Interviewer: The target is an ABM domain-containing protein from a Xanthomonadales bacterium.

Target sequence: MYARMVKGQFKPDKFDFVTSTLEKEVIPLLKKQKGFRDEVSFFAKDMKEGYAISFWDNKTDLEKYEKEVYPKVHEKMADAYATQPVAHDFEIANSTWYKIHAA

Starting minibinder: SMEKILEYLQEVDEEERIFRNRIKEIRAAGGPDARREIRREIREFRRAIRRILRRARRELSGNELNRFYIVVALMIASLFIENGLEGFLN

Structure prediction before any mutation:
Amino acid sequence: MYARMVKGQFKPDKFDFVTSTLEKEVIPLLKKQKGFRDEVSFFAKDMKEGYAISFWDNKTDLEKYEKEVYPKVHEKMADAYATQPVAHDFEIANSTWYKIHAA
Amino acid sequence: SMEKILEYLQEVDEEERIFRNRIKEIRAAGGPDARREIRREIREFRRAIRRILRRARRELSGNELNRFYIVVALMIASLFIENGLEGFLN
């Protein structure tokens, strides 16, 4: 299983726009993608930083989404960002999870 | 519930902010013990996260708890990569 984490700082007055766009446009689009499993999204307590984590069956399906679809998702949110978002992809495995706990 | 998960994730984010600022301060000071001080801050951060995880385990269960653990792991990994600390993710 693979995950993509996108973390970004938003303009002060864009919270309602971001949440509405996520719920009404982005999530429905994600649900149509091959290999999409789930999304977890939240704002930090101060409402400035947002996290969006999508979960995927495999690397190939995630990479196809990143190349062919994510630019459209970014475009919907682009004017709401105060700074360019940071994104990371992760392979999710039980051993990685246990290593974090054991440390 | 999703509301409880979000509250715990916000606690993790706050601990990450505290940790990030402390690492920044240690590096800015540039003292001869900076590496040892960073290792101490990593230990303190891990303790703070373990306390949050322990509380969450009492209130979350099943798939909610598994999702929470995974999201926390990704948040920590992102924090450490962004701050040049990926060698401590073992």

Designer: All structures and binding changes here are computed, not measured.

Interviewer: Should the binder mutation F88L go into the affinity-maturation round?

Designer: It's optional; predicted binding seems unaffected. Binder position 88 lies in a loop, where neither phenylalanine nor leucine keeps steady contact with the target. The parent sequence, our best so far, stays as it is.

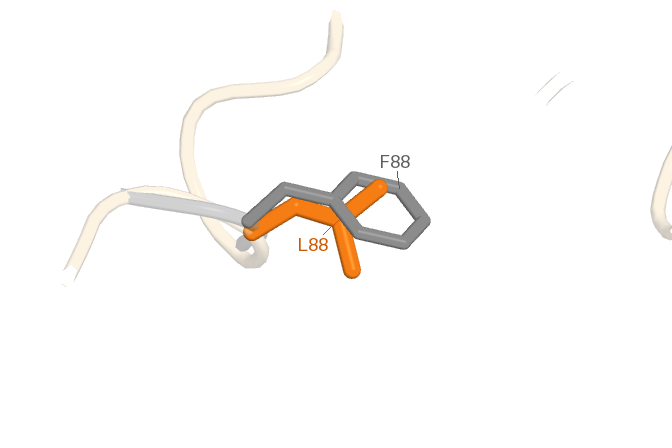
F88L, with the old binder laid onto the new pose: the old side chain is gray, the new one orange, and target residues, blue in these close-ups, are too distant to appear. In every panel, a dashed line is a polar contact in that particular model; the discussion ignores those that don't recur across predictions.

Interviewer: What happens to affinity with D13V+E37Q?

Designer: Predicted affinity rises, and this mutant becomes the parent sequence. In binder helix 1, Asp13 hydrogen-bonds to target Tyr51 but sits near the similarly negative target Glu49. Valine gives up that bond and removes the repulsion while still resting against Tyr51. Binder Ser78 also gains a hydrogen bond to target Lys7. Position 37, in helix 2, has no lasting contact either way, so charge relief is the likelier explanation, though neither mutation is assessed alone.

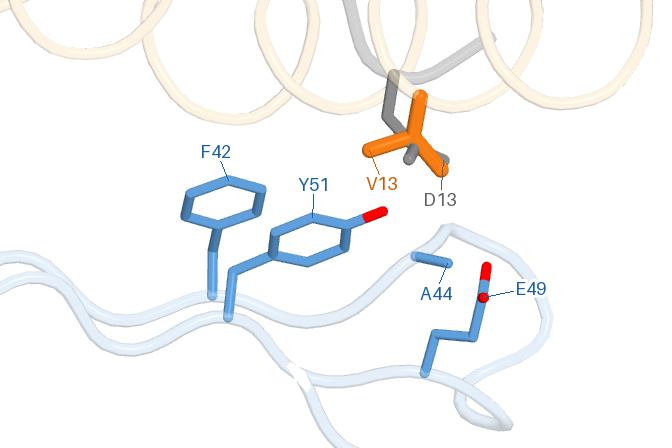
D13V beside target Phe42, Ala44, Glu49 and Tyr51.

Interviewer: Does N66L+L74R make the binder less effective?

Designer: Yes, far less in the prediction, which finds no convincing bound arrangement. Both positions are in binder helix 3. In the parent sequence, Asn66 has no regular partner, while Leu74 lies against target Phe55 and Phe90. Burying a charge in that oily patch is probably costly, although I can't separate the two mutations.

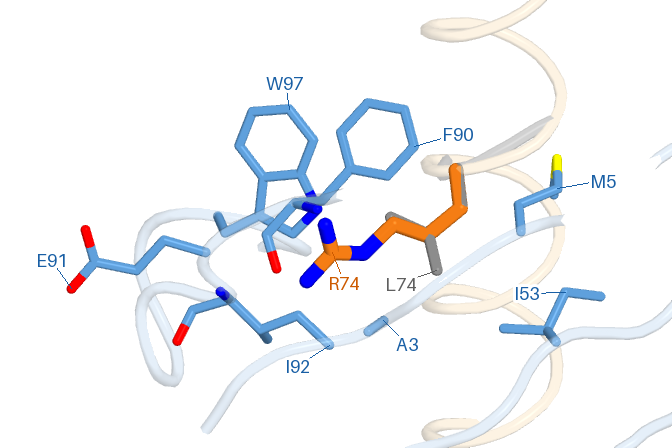
L74R laid onto the earlier design's pose, near target Ala3, Met5, Ile53, Phe90, Ile92 and Trp97.

Interviewer: Does Q10H+R67K undermine what the parent sequence does well?

Designer: No, it is predicted to keep pace, and the parent sequence stays. In binder helix 1, His10 copies glutamine's hydrogen bond to the backbone of target Phe43 and its packing against Ala44 and Lys45. In helix 3, Lys67 preserves arginine's salt bridge to target Asp38. Each replacement appears to offer the chemistry its partners need.

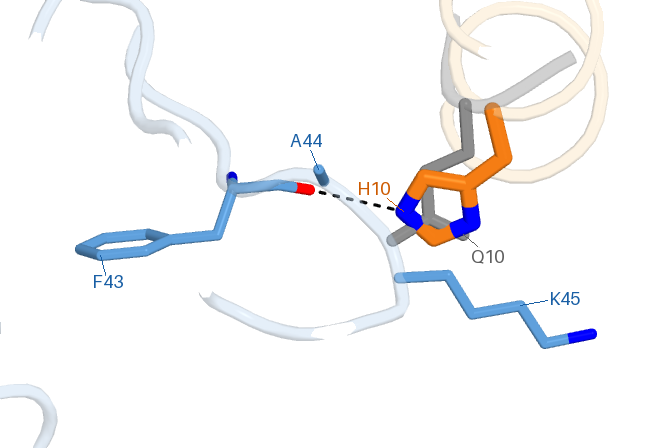
Q10H beside target Phe43, Ala44 and Lys45.

Interviewer: Any binding benefit from V71F?

Designer: None; it's a predicted liability. Val71, in binder helix 3, fits against target Val40 and Ile53. Phenylalanine also reaches target Phe55, but binder Leu74 loses its hold on that ring and meets target Ile92, while binder Ser78 loses its bond to target Lys7. I infer that the extra bulk disturbs its neighbors.

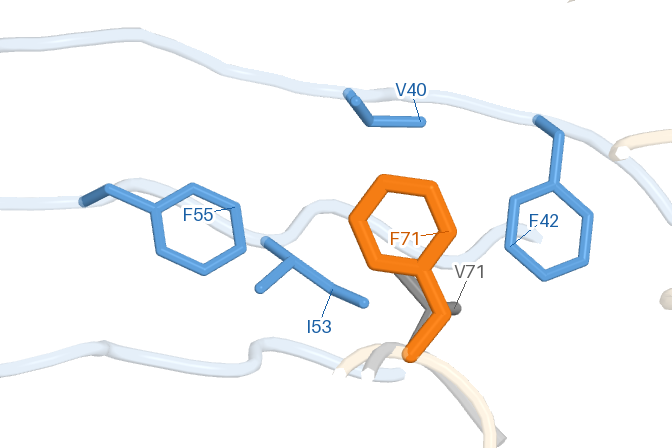
V71F among target Val40, Phe42, Ile53 and Phe55.

Interviewer: Should L74F go into the maturation round?

Designer: No; it seems to undermine predicted binding badly. The new ring keeps leucine's partners, target Phe55 and Phe90, and adds Ala3, Ile53 and Ile92. Farther along the helix, however, binder Ser78 lets go of target Lys7, and binder Ile81 leaves target Phe90. The ring may prop the helix out of position, so touching more residues needn't mean fitting better.

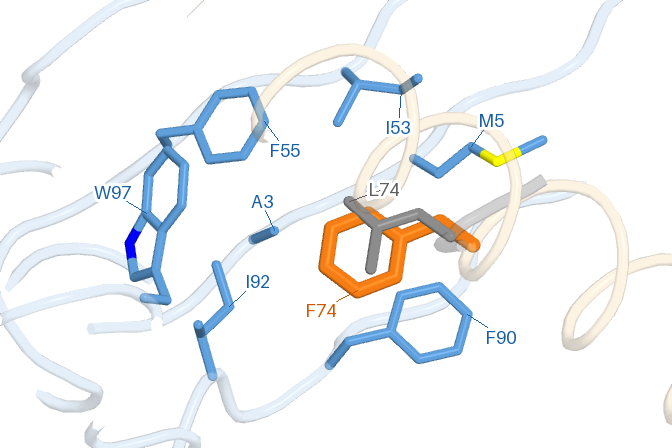
L74F among target Ala3, Met5, Ile53, Phe55, Phe90, Ile92 and Trp97.

Interviewer: How does affinity respond to R17Y+S78T?

Designer: It holds steady in the prediction, so we keep the parent sequence. In binder helix 1, Arg17 forms salt bridges with target Asp46 and Glu49; tyrosine offers just a hydrogen bond to Glu49. Binder Thr78 trades serine's hydrogen bonds to target Lys7 and His88 for packing against Met5 and His88. Both mutations could be harmless, or their effects could cancel.

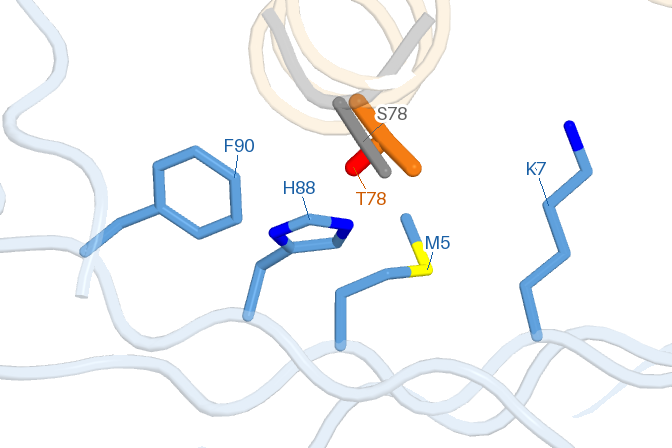
S78T near target Met5, Lys7, His88 and Phe90.

Interviewer: Does L74A+S78N leave the binder less effective?

Designer: Yes, less effective as modelled. Binder Ala74 touches target Ile53 and Phe90 but no longer reaches Phe55. Binder Asn78 drops the bonds to target Lys7 and His88 and lies against Met5 and Phe90 instead. An underfilled space and a polar amide on a greasy surface could each contribute.

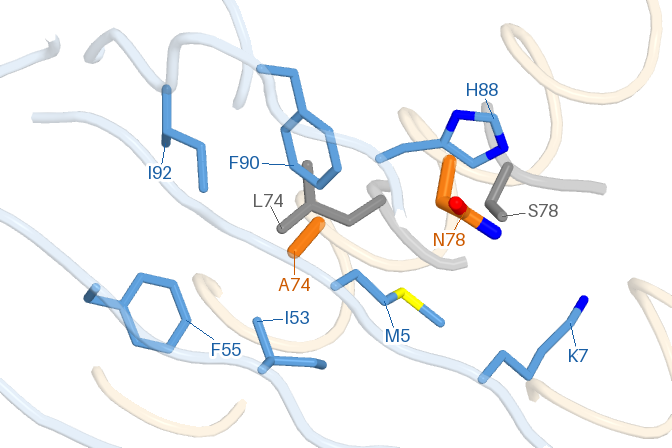
L74A+S78N with target Met5, Lys7, Ile53, Phe55, His88, Phe90 and Ile92.

Interviewer: Does N66S weaken what the parent sequence achieves?

Designer: No, predicted binding keeps pace, without earning it a place. Binder Asn66 has no steady partner, and serine only grazes target Trp97. This position seems peripheral, which strengthens my suspicion of L74R in the earlier pair.

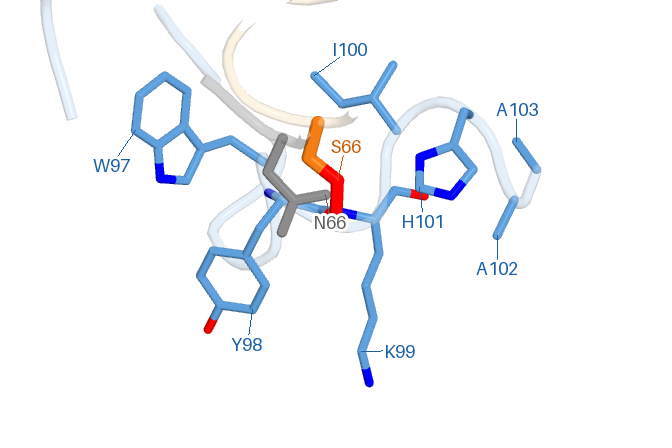
N66S near the target stretch from Trp97 to Ala103.

Interviewer: Any benefit from E16M+R17E?

Designer: None; the pair is predicted to be a liability. Binder position 16, in helix 1, only brushes target Tyr51 with either residue. Binder Glu17 replaces the salt bridges to target Asp46 and Glu49 with repulsion from Glu49. Since the mutant with neutral Tyr17 holds up, the added negative charge may matter more than the lost bridges.

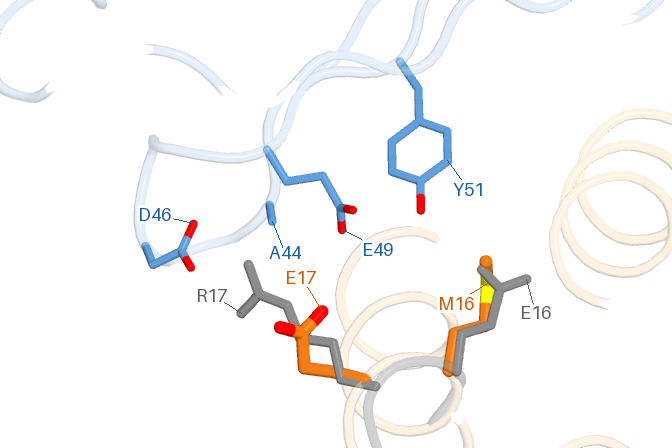
E16M+R17E near target Ala44, Asp46, Glu49 and Tyr51.

Interviewer: Should S78A go forward into maturation?

Designer: Yes; it seems to boost predicted binding, and it becomes the new parent sequence. Alanine surrenders serine's hydrogen bonds to target Lys7 and His88 and simply nestles against His88, which now hydrogen-bonds to binder Glu82. Alanine favors helices and has no hydroxyl to strip of water, which may explain the gain. The larger threonine and asparagine bring no gain in their paired mutants.

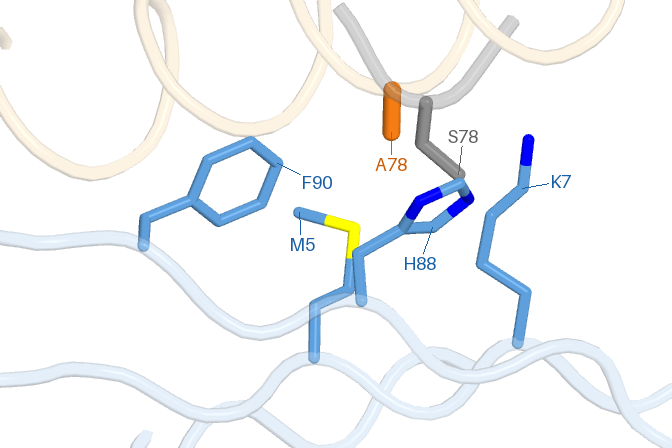
S78A near target Met5, Lys7, His88 and Phe90.

Interviewer: What happens to affinity with F88L on this parent sequence?

Designer: Predicted affinity holds steady. The binder's loop residue again stays clear of the target before and after, so Phe88 remains.

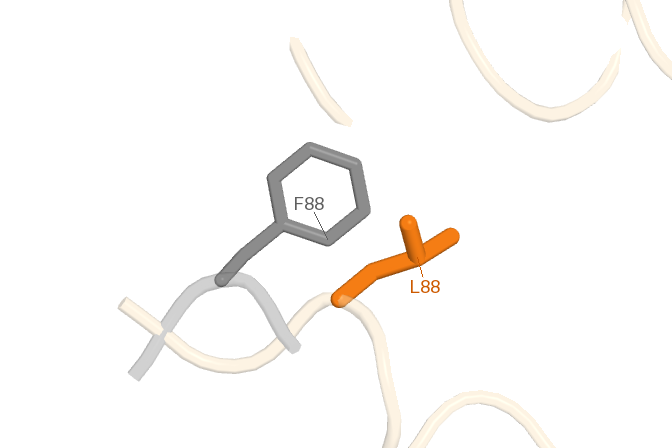
F88L, with no target residue near enough to draw.

Interviewer: Does Y69I make the binder less effective?

Designer: No; it's predicted to be equally effective, and isn't adopted. Tyr69, in binder helix 3, leans on target His101, whereas isoleucine finds no steady partner. That contact appears dispensable.

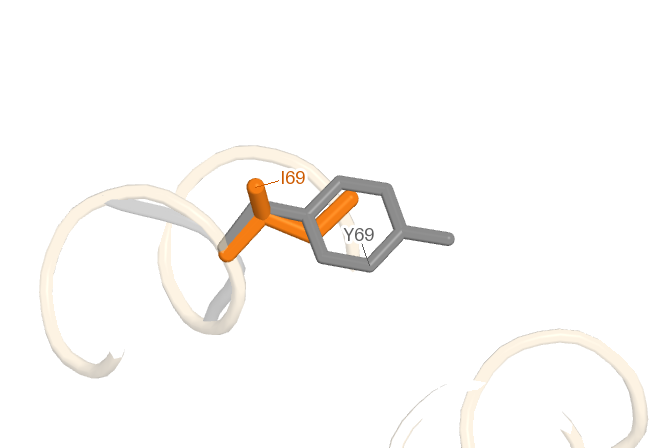
Y69I, with the old binder laid onto the new pose and no target residue within range.

Interviewer: With Ala78 in place, does V71F undermine the parent sequence?

Designer: Yes, it undermines predicted binding here too. Binder Phe71 keeps target Val40 but exchanges Ile53 for Phe55. A new salt bridge from binder Arg20 to target Glu49 evidently doesn't compensate. With these neighbors, valine seems the better size.

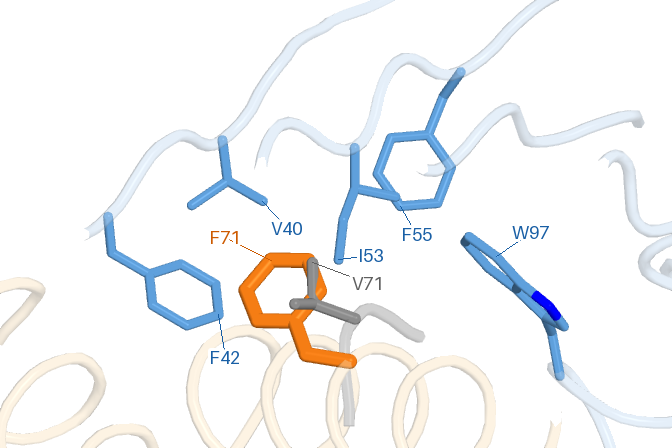
V71F among target Val40, Phe42, Ile53, Phe55 and Trp97.

Interviewer: Any binding benefit from N90S?

Designer: No benefit and no harm are predicted, so we leave it out. Asn90, in the binder's terminal loop, only skims target Ile100, and serine loses even that. So faint a contact probably contributes little.

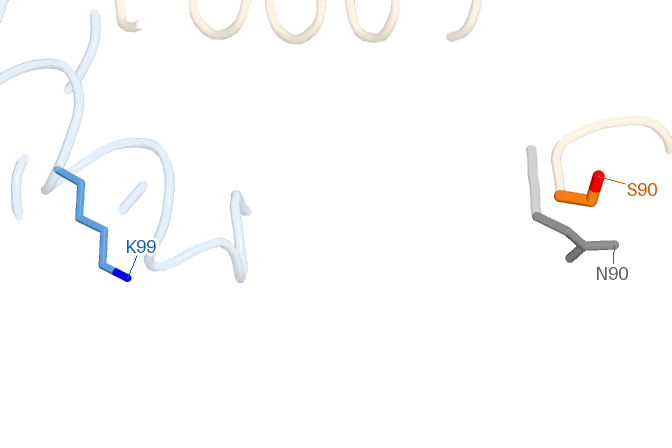
N90S near target Lys99.

Interviewer: Should I70L+V71F enter the maturation round?

Designer: It's optional; modelled binding seems unaffected, and the parent sequence stands. Binder Leu70 keeps isoleucine's contact with target Phe55 but moves from Trp97 to Ile92. Binder Phe71 again meets target Val40 and Phe55, while binder Val13 gains target Phe42 and binder Glu16 bonds to target Tyr51. Since V71F alone is predicted to hurt, leucine seems to offset it, perhaps by making room for the ring.

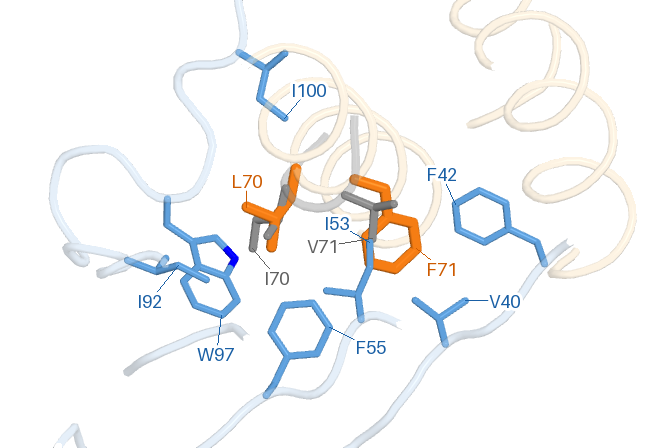
I70L+V71F with target Val40, Phe42, Ile53, Phe55, Ile92, Trp97 and Ile100.

Interviewer: What does E82Y do to affinity?

Designer: Predicted affinity falls sharply. Glu82, in binder helix 3, forms a salt bridge with target Lys7, hydrogen-bonds to His88 and rests against Val86. Tyrosine retains only the Val86 contact. Losing the carboxylate's polar partners is the likely cost, and the bulky ring may add to it.

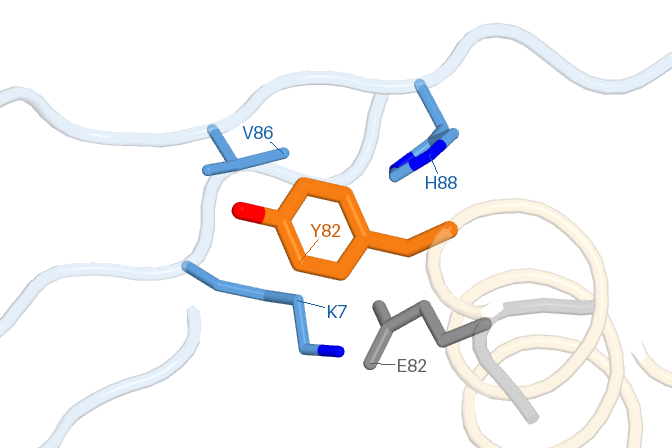
E82Y beside target Lys7, Val86 and His88.

Interviewer: Does R46P+E82G make the binder less effective?

Designer: Yes, the prediction has it less effective. Binder Gly82 loses all of glutamate's contacts, and binder Ile70 slips off target Phe55. Binder position 46 stays away from the target, but proline could distort helix 2. The blame can't be divided, though the result fits a need for Glu82.

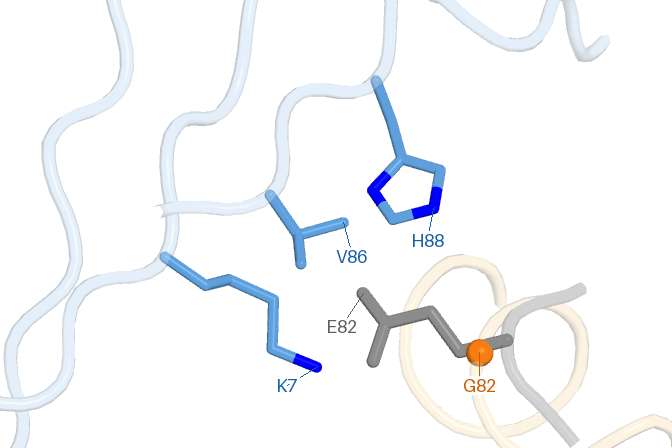
E82G beside target Lys7, Val86 and His88.

Interviewer: Which design comes out best overall?

Designer: The one carrying D13V+E37Q+S78A. It is predicted to bind far better than the start, with a confidently modelled interface.

Final sequence: SMEKILEYLQEVVEEERIFRNRIKEIRAAGGPDARRQIRREIREFRRAIRRILRRARRELSGNELNRFYIVVALMIAALFIENGLEGFLN

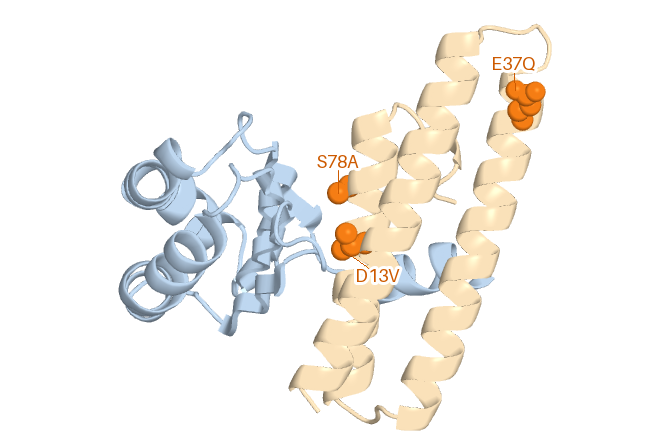
The final complex, with the target pale blue, the binder pale orange and side chains that differ from the start as orange spheres.

Interviewer: What does this target want from a binder?

Designer: The predictions favor two helices laid across its strands, with a closely fitted hydrophobic center. In binder helix 3, Ile70, Val71, Leu74 and Met75 cover target Met5, Val40, Phe42, Tyr51, Ile53, Phe55 and Phe90. Position 74 does best as leucine, 71 as valine unless 70 changes too, and 78 as a small alanine against target His88. In helix 1, binder Leu6 and Leu9 rest on target Phe42, and uncharged Val13 on Tyr51.

Around that center, the predictions favor matching polar groups, especially binder Glu82 facing target Lys7 and His88. Arginine or lysine at binder position 67 suits target Asp38, glutamine or histidine at 10 suits the backbone of target Phe43, and arginine at 17 complements target Asp46 and Glu49, though it may be replaceable. Binder positions 66, 69, 88 and 90 appear tolerant. The models argue against acidic side chains near target Glu49, charge or aromatic bulk at binder position 74, and giving up the carboxylate at 82.